Scientist: The target is a bacterial histidine triad nucleotide-binding protein. Its site consists mostly of loops, along with a short helical stretch near the N-terminus.

The target sequence is MNDSLFTKIRKGEIPGNIVYQDELCFAIEDIAPQAPIHILIIPIKEIEKVSDTSEEDINLLGHLLHVSKKIAQDHNLDNSYRLIINNGAKAGQTVFHIHVHLLGGKSLEWHPA

The starting binder, an 83-residue minibinder, is GEHSSESEEREERRVVRRIERLFARAREVAAEGDDEDRSAIELLYRNFERARRRGNLRALRYLEFMARHLLERARRKRRARRQ

Computed backbone of the complex, before any changes:
């Protein structure tokens, strides 16, 4: 099995800035940030897409959102941030390992598509 | 220094050439595959063109790995279809 880009970053095989880690997930700074704070929250378990998850992953998915909240608090985003999960290539996914985009640190315009 | 800059430029050209070869292979494999693989490859290629224009070597190294991963994903799907 080939590790994803994110797994290689977690293992130290590819450089990246890890800002959080626990038993279920980790978080890194996005290399091409789209906002003053742009962090990716990533499960250690390699699942390609949210659409590939099952009921046994419900607690994991909830944990990703909980960690997103904690990271936002640590970065003084108060309650003003956006969480994005891209599912599939046509929705902008290019790394097939689930990740939550946390965006904040400025006013964010509503652009659903 | 100047040596670092010239060395980085040579490395950048090598990375760019490897990425271009990876995309050529990936497109060939994905031509027989599904729309997901083709869409992912073309989206990643646009990100590659952007990184190349900006001279962003760190992003290019990420893109090389991502392209190799997409190629391997497409090859796995092709093997599954042939069985």
């Amino acid at each position: 099995m080939n590790d994803s880009l994110f797994t290689k970053i977690r293992k130290g095989e590819i450089p990246g800035n890890i800002v959080y880690q626990d038993e279920l997930c980790f978080a890194i700074e996005d290399i091409a940030p789209q906002a003053p704070i742009h962090i990716l929250i990533i499960p250690i378990k390699e699942i390609e897409k949210v659409s590939d998850t099952s009921e046994e992953d419900i607690n994991l998915l909830g944990h990703l959102l909980h960690v997103s909240k904690k990271i936002a608090q640590d970065h003084n985003l108060d309650n003003s941030y956006r969480l994005i999960i891209n599912n599939g290539a046509k929705a902008g996914q290019t790394v097939f390992h689930i990740h939550v985009h946390l965006l904040g640190g400025k006013s964010l315009e509503w652009h659903p598509a | 220094g100047e040596h670092s800059s010239e060395s980085e430029e040579r490395e950048e050209r090598r990375v760019v050439r490897r990425i271009e070869r990876l995309f050529a292979r990936a497109r060939e494999v994905a031509a027989e595959g599904d729309d997901e693989d083709r869409s992912a490859i073309e989206l990643l290629y646009r990100n590659f063109e952007r990184a190349r224009r900006r001279g962003n070597l760190r992003a290019l190294r990420y893109l090389e790995f991502m392209a190799r991963h997409l190629l391997e994903r497409a090859r796995r799907k092709r093997r599954a279809r042939r069985q």

How do they meet?

Colleague: All structures and outcomes here are computed, so any statement about binding is a prediction and not a measurement. The binder's second helix lies against the target's Gly92, Thr94 and Phe96, with a salt bridge to Lys49. Its third helix covers the target's Leu5, Ile9, Ile14 and Ile31 and reaches across to Phe96 and Glu48.

Scientist: What does p.Met66Trp do to the binder?

Colleague: The modelled interaction gets much weaker. Met66 nestles against the target's Leu5, Thr94 and Val95, whereas with tryptophan no reliable bound arrangement emerges. The rigid indole is probably too bulky for that space.

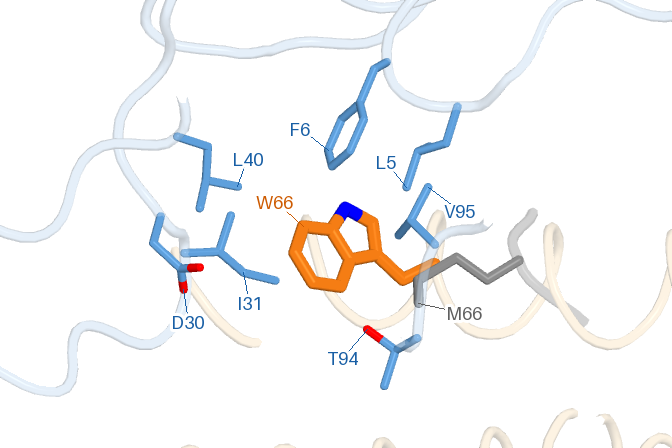
The p.Met66Trp change near target Leu5, Thr94 and Val95, with the old side chain gray, the new one orange and target residues blue. The close-ups each come from a single predicted structure, whose polar contacts are dashed; the discussion ignores those that don't recur across predictions.

Scientist: And p.Glu36Asp?

Colleague: Predicted binding is essentially unchanged, so the starting design remains the current lead. Aspartate gives up contact with the target's Phe96 but keeps the salt bridge to Lys49, suggesting that charge matters more than length here.

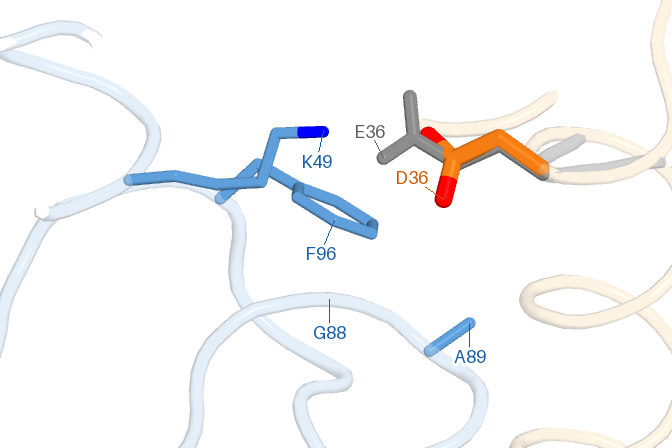
The p.Glu36Asp change beside target Lys49 and Phe96.

Scientist: How does p.His69Asp fare?

Colleague: It strengthens the modelled interaction and becomes the current lead. Histidine only grazes the target's Asn2, Asp3 and Ser4, while aspartate rests against Leu5 and hydrogen-bonds to its backbone. A carboxylate suits an exposed backbone NH, which may outweigh the hydrophobic contacts that the binder's Tyr62 and Met66 lose.

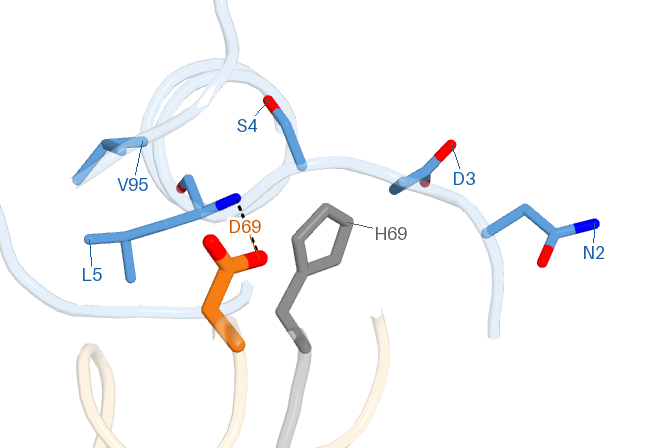
The p.His69Asp change beside target Asn2, Asp3, Ser4 and Leu5.

Scientist: What about p.Tyr62Asp + p.Arg73Lys?

Colleague: The modelled interaction becomes far weaker, and the binder has no dependable placement. In the current lead, Tyr62 touches the target's Ile31, and Arg73 pairs with Glu48 while leaning on Phe96. Putting a charge against a hydrophobic patch is plausibly costly, but the lysine could contribute too.

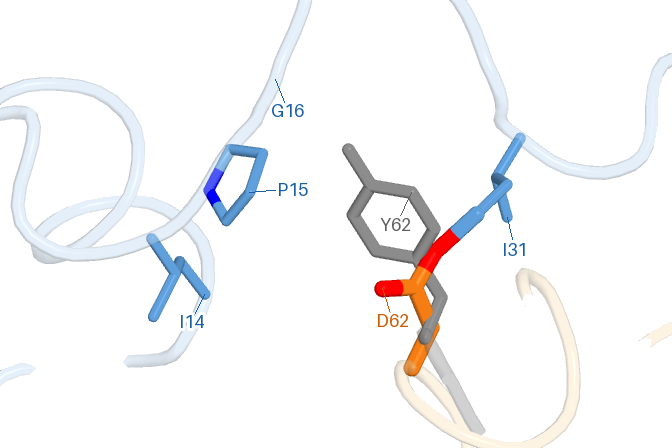
The p.Tyr62Asp change near target Ile14, Pro15 and Ile31.

Scientist: What comes of p.Glu36Ile + p.Phe65Asn?

Colleague: A much weaker modelled interaction. Isoleucine cannot form the salt bridge to the target's Lys49. Phe65 covers the target's Leu5, Ile14 and Pro15, but the smaller, polar asparagine reaches only Ile14. Either loss could account for the drop.

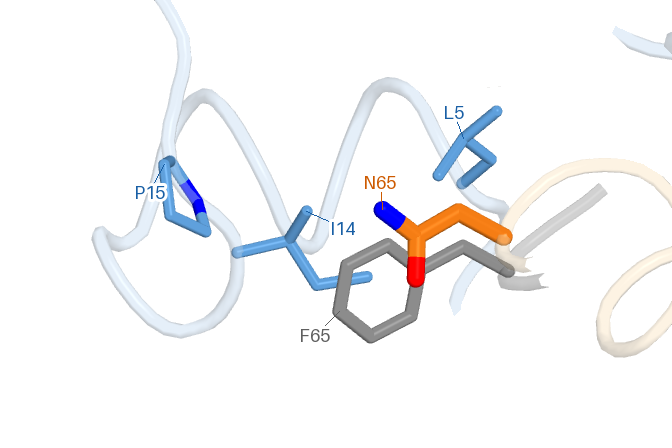
The p.Phe65Asn change near target Leu5, Ile14 and Pro15.

Scientist: And the candidate with p.Arg58Gln + p.Leu70Ile?

Colleague: The modelled interaction weakens. Glutamine preserves arginine's contact with the target's Ile31, while isoleucine loses leucine's contact with Phe96 and merely brushes Thr94. That points toward position 70, where branching close to the backbone may limit reach, though neither change is isolated.

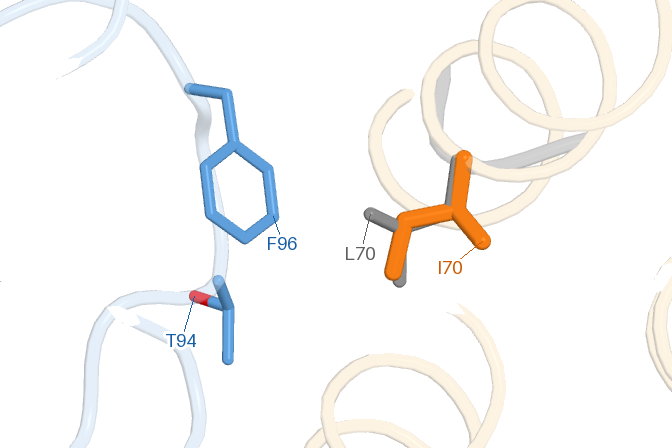
The p.Leu70Ile change near target Thr94 and Phe96.

Scientist: How about p.Ser39Val + p.Phe65His?

Colleague: This pair makes the modelled interaction stronger, and both changes are carried forward. Valine settles against the target's Ala89 and Lys90, which serine scarcely reaches. Histidine keeps a ring on the target's Leu5 and Ile14 while releasing Pro15. The binder's Tyr62 and Met66 also recover hydrophobic contacts, although Asp69 sits less closely on Leu5. Better packing is a plausible cause, with the credit undivided.

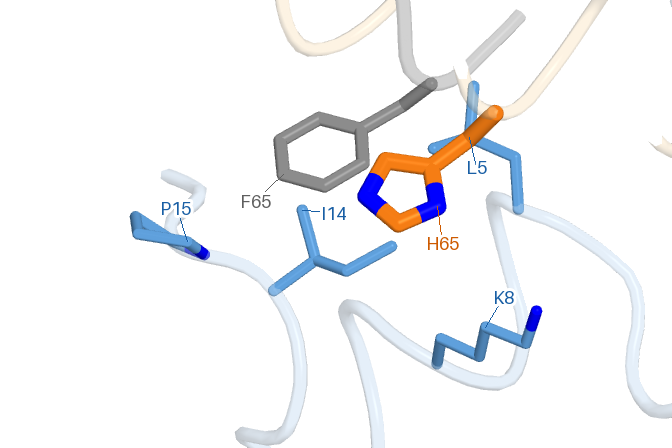
The p.Phe65His change near target Leu5, Ile14 and Pro15.

Scientist: What happens with p.Glu36Gln + p.Asp69Gln?

Colleague: The modelled interaction is much weaker than the current lead's. Gln36 touches the target's Ala89 but loses Lys49 and Phe96. Gln69 actually extends its contacts, hydrogen-bonding to the backbone of the target's Asp3 as well as Leu5. Both changes remove a negative charge, and neutral contacts apparently do not make up for that.

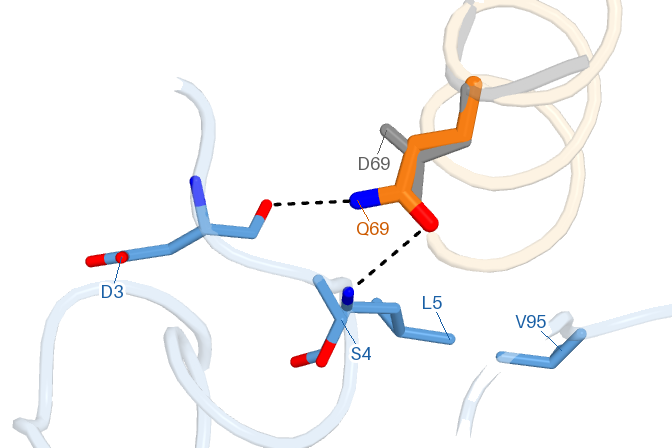
The p.Asp69Gln change beside target Asp3, Ser4 and Leu5.

Scientist: And p.Glu36Leu + p.Asp69Asn?

Colleague: Here too the modelled interaction weakens sharply. Leucine lies against the target's Ala89 and Lys90 in place of the Lys49 salt bridge, and asparagine loses the hydrogen bond to the Leu5 backbone. The binder's Tyr62, His65 and Met66 shed contacts as well, so the disturbance seems to spread along the third helix.

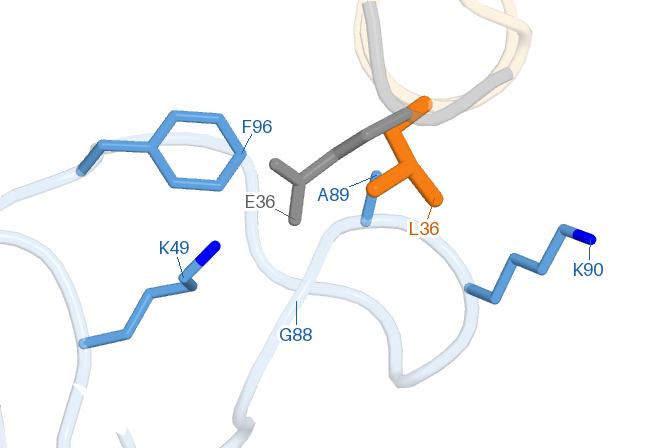
The p.Glu36Leu change near target Lys49, Ala89, Lys90 and Phe96.

Scientist: What does p.Arg73Tyr do?

Colleague: It gives a weaker modelled interaction. Tyrosine still touches the target's Phe96 and removes a positive charge near Lys49, but the salt bridge to Glu48 becomes just a hydrogen bond. Some packing elsewhere slips too. The charge pair appears to be worth the nearby repulsion.

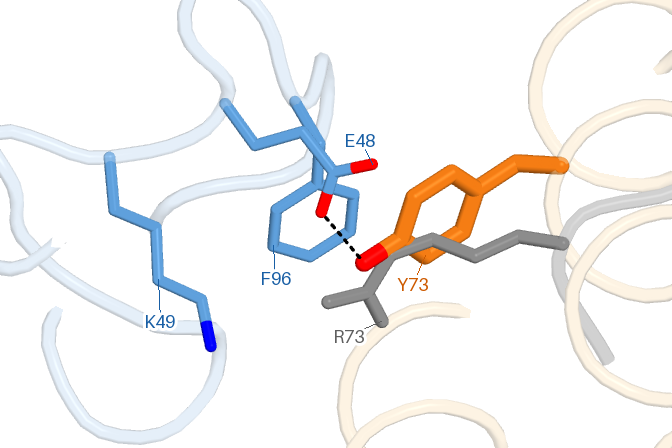
The p.Arg73Tyr change beside target Glu48, Lys49 and Phe96.

Scientist: What is predicted for p.Glu36Asp + p.Leu43Asn?

Colleague: The modelled interaction gets weaker. Asp36 keeps the bridge to the target's Lys49, and both new residues hydrogen-bond to the backbone of Ala89. However, Leu43's packing against the target's Gly92 and Thr94 disappears, as does binder Leu44's contact with Thr94. Since p.Glu36Asp alone makes little difference in the starting design, losing the leucine is the likelier cause.

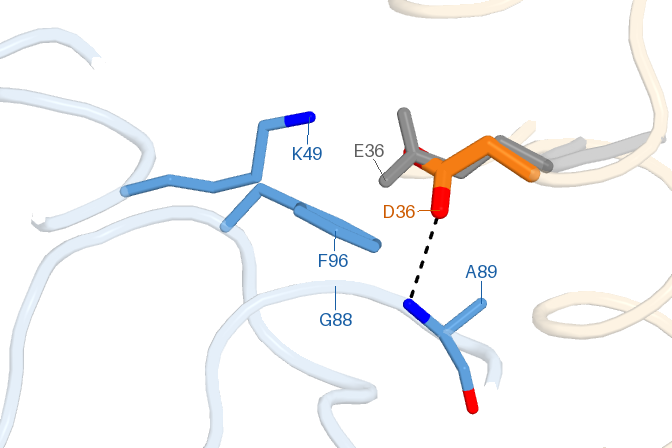
The p.Glu36Asp change near target Lys49, Ala89 and Phe96.

Scientist: And p.Val39Ile + p.Ala40Gln?

Colleague: The modelled interaction turns much weaker. Isoleucine keeps valine's contacts with the target's Ala89 and Lys90, and glutamine stays on Phe96 while adding a hydrogen bond to the Thr94 backbone. Yet the binder's Asp69 loses its hydrogen bond and Leu70 leaves Phe96. The added bulk may push the third helix out of position.

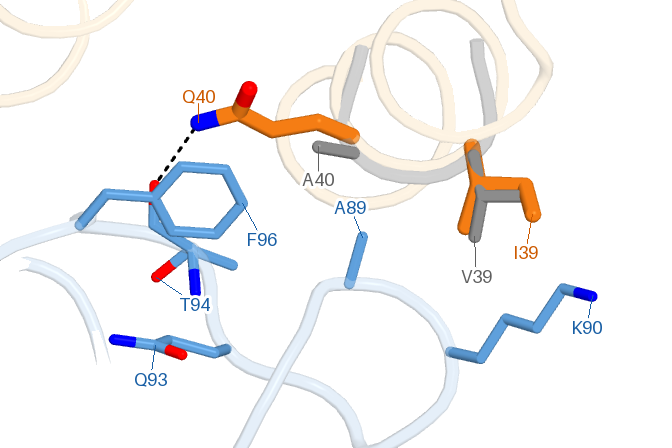
The p.Val39Ile + p.Ala40Gln changes near target Ala89, Lys90, Thr94 and Phe96.

Scientist: Where does p.Asn47Lys + p.Tyr62Met leave things?

Colleague: With a stronger modelled interaction, so this candidate becomes the current lead. Asn47 has no lasting target contact, but the longer lysine hydrogen-bonds to the target's Thr94. Methionine gives up tyrosine's hydrogen bond to the target's Pro15 backbone, keeps Ile9 and Ile31, and adds Leu5, even as binder Met66 loses Leu5 and Val95. A flexible hydrophobic chain may suit this patch, though the gain could come from either change.

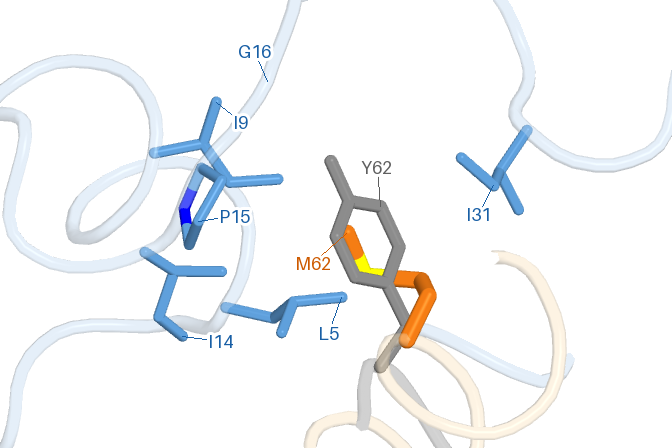
The p.Tyr62Met change among target Leu5, Ile9, Pro15 and Ile31.

Scientist: What about p.Arg58Gly?

Colleague: The modelled interaction holds about steady, and the current lead keeps its arginine. Contact with the target's Ile31 nearly vanishes, while binder Glu72 gains a salt bridge to the target's Lys8. Unless that compensates, Arg58 contributes little, which fits the earlier suspicion about p.Leu70Ile.

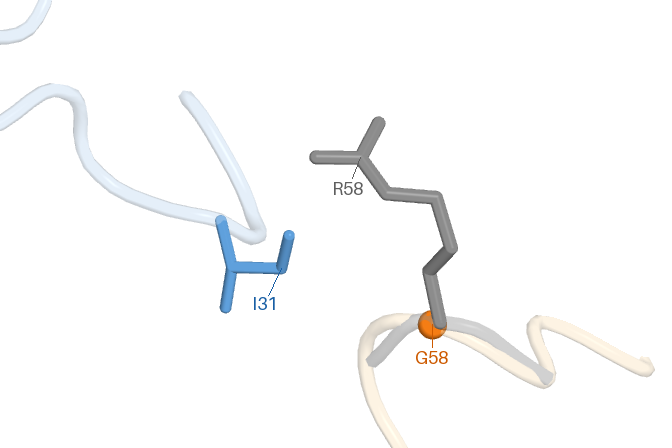
The p.Arg58Gly change beside target Ile31.

Scientist: How does p.Glu36Asn + p.Glu72Arg compare?

Colleague: Its modelled interaction is weaker. Asn36 loses glutamate's salt bridge to the target's Lys49, its hydrogen bond to the Ala89 backbone and its contact with Phe96. Arg72 still touches the target's Asn2 but brings a positive charge near Lys8. Both changes look electrostatically unfavorable.

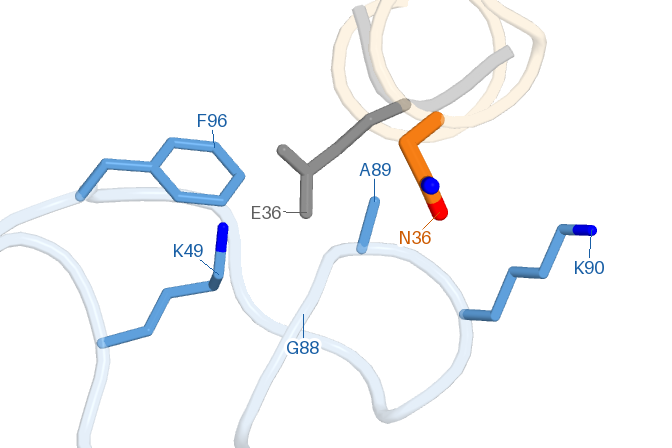
The p.Glu36Asn change near target Lys49, Ala89 and Phe96.

Scientist: And p.Met62Ile + p.Leu70Phe?

Colleague: The pair weakens the modelled interaction. Isoleucine retains the target's Ile31 but no longer reaches Leu5 or Ile9. Phenylalanine loses leucine's contact with the target's Phe96 and finds no stable substitute, and binder Lys47 loses its hydrogen bond. All these side chains are hydrophobic, so shape probably matters.

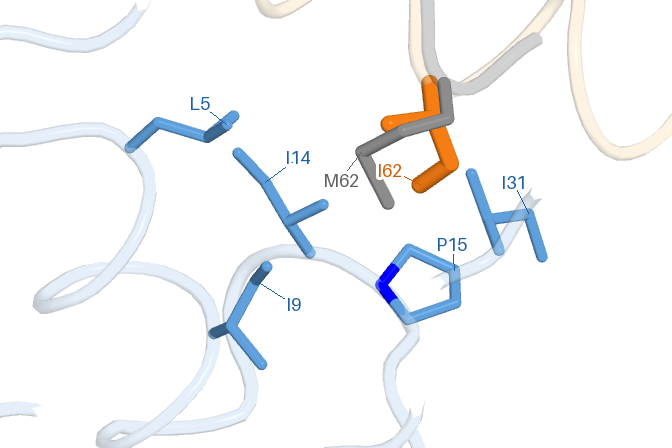
The p.Met62Ile change near target Leu5, Ile9 and Ile31.

Scientist: What does p.Ala40Val + p.His65Val give?

Colleague: A weaker modelled interaction. Val40 adds the target's Ala89 to its Phe96 contact, while Val65 keeps Leu5 but loses Ile14. The binder's Glu36, Lys47 and Asp69 all lose hydrogen bonds, although Asp69 gains a salt bridge to the target's Lys8. Crowding at 40 or the missing ring at 65 could be shifting the fit.

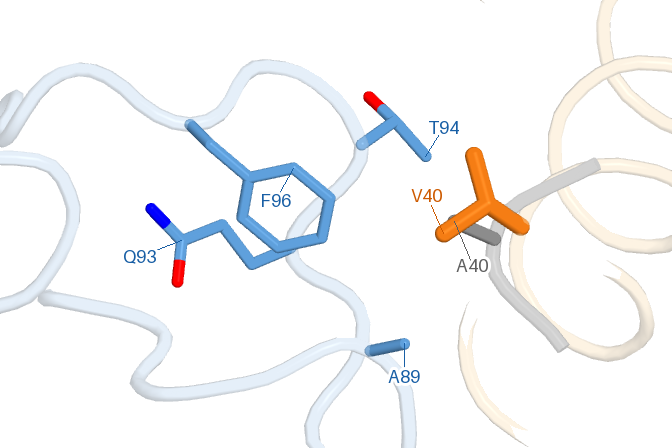
The p.Ala40Val change near target Ala89, Thr94 and Phe96.

Scientist: Which design comes out best overall?

Colleague: The one carrying p.Ser39Val + p.Asn47Lys + p.Tyr62Met + p.Phe65His + p.His69Asp. Its modelled interaction is much stronger than the starting design's, and its interface is predicted with confidence.

Its sequence is GEHSSESEEREERRVVRRIERLFARAREVAAEGDDEDRVAIELLYRKFERARRRGNLRALRMLEHMARDLLERARRKRRARRQ

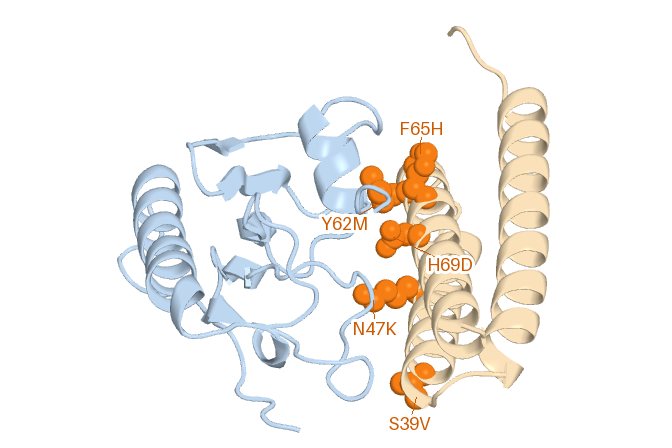
The whole final complex, with the target pale blue, the binder pale orange and side chains that differ from the start as orange spheres.

Scientist: So what does this target want from a binder?

Colleague: The predictions favor hydrophobic contacts of the right shape, bordered by well-placed charges. They favor an acid at binder position 36 for the target's Lys49, aspartate at 69 for the Leu5 backbone, and arginine at 73 for Glu48. Along the target's loop from Ala89 to Phe96, they favor valine at 39, a small alanine at 40, leucines at 43 and 70, and possibly lysine at 47. For the patch formed by the target's Leu5, Ile9, Ile14 and Ile31, they favor methionine at 62 and a ring at 65, with Met66 retained alongside. Position 58 seems tolerant.

They disfavor tryptophan at 66 and tyrosine at 73. With less certainty, because these changes come in pairs, they also disfavor removing the acids at 36 and 69, enlarging 40, putting asparagine at 43, aspartate or isoleucine at 62 or arginine at 72, and replacing Leu70 with isoleucine or phenylalanine. A new hydrogen bond is not expected to help much if it costs the packing or charge pairs around it.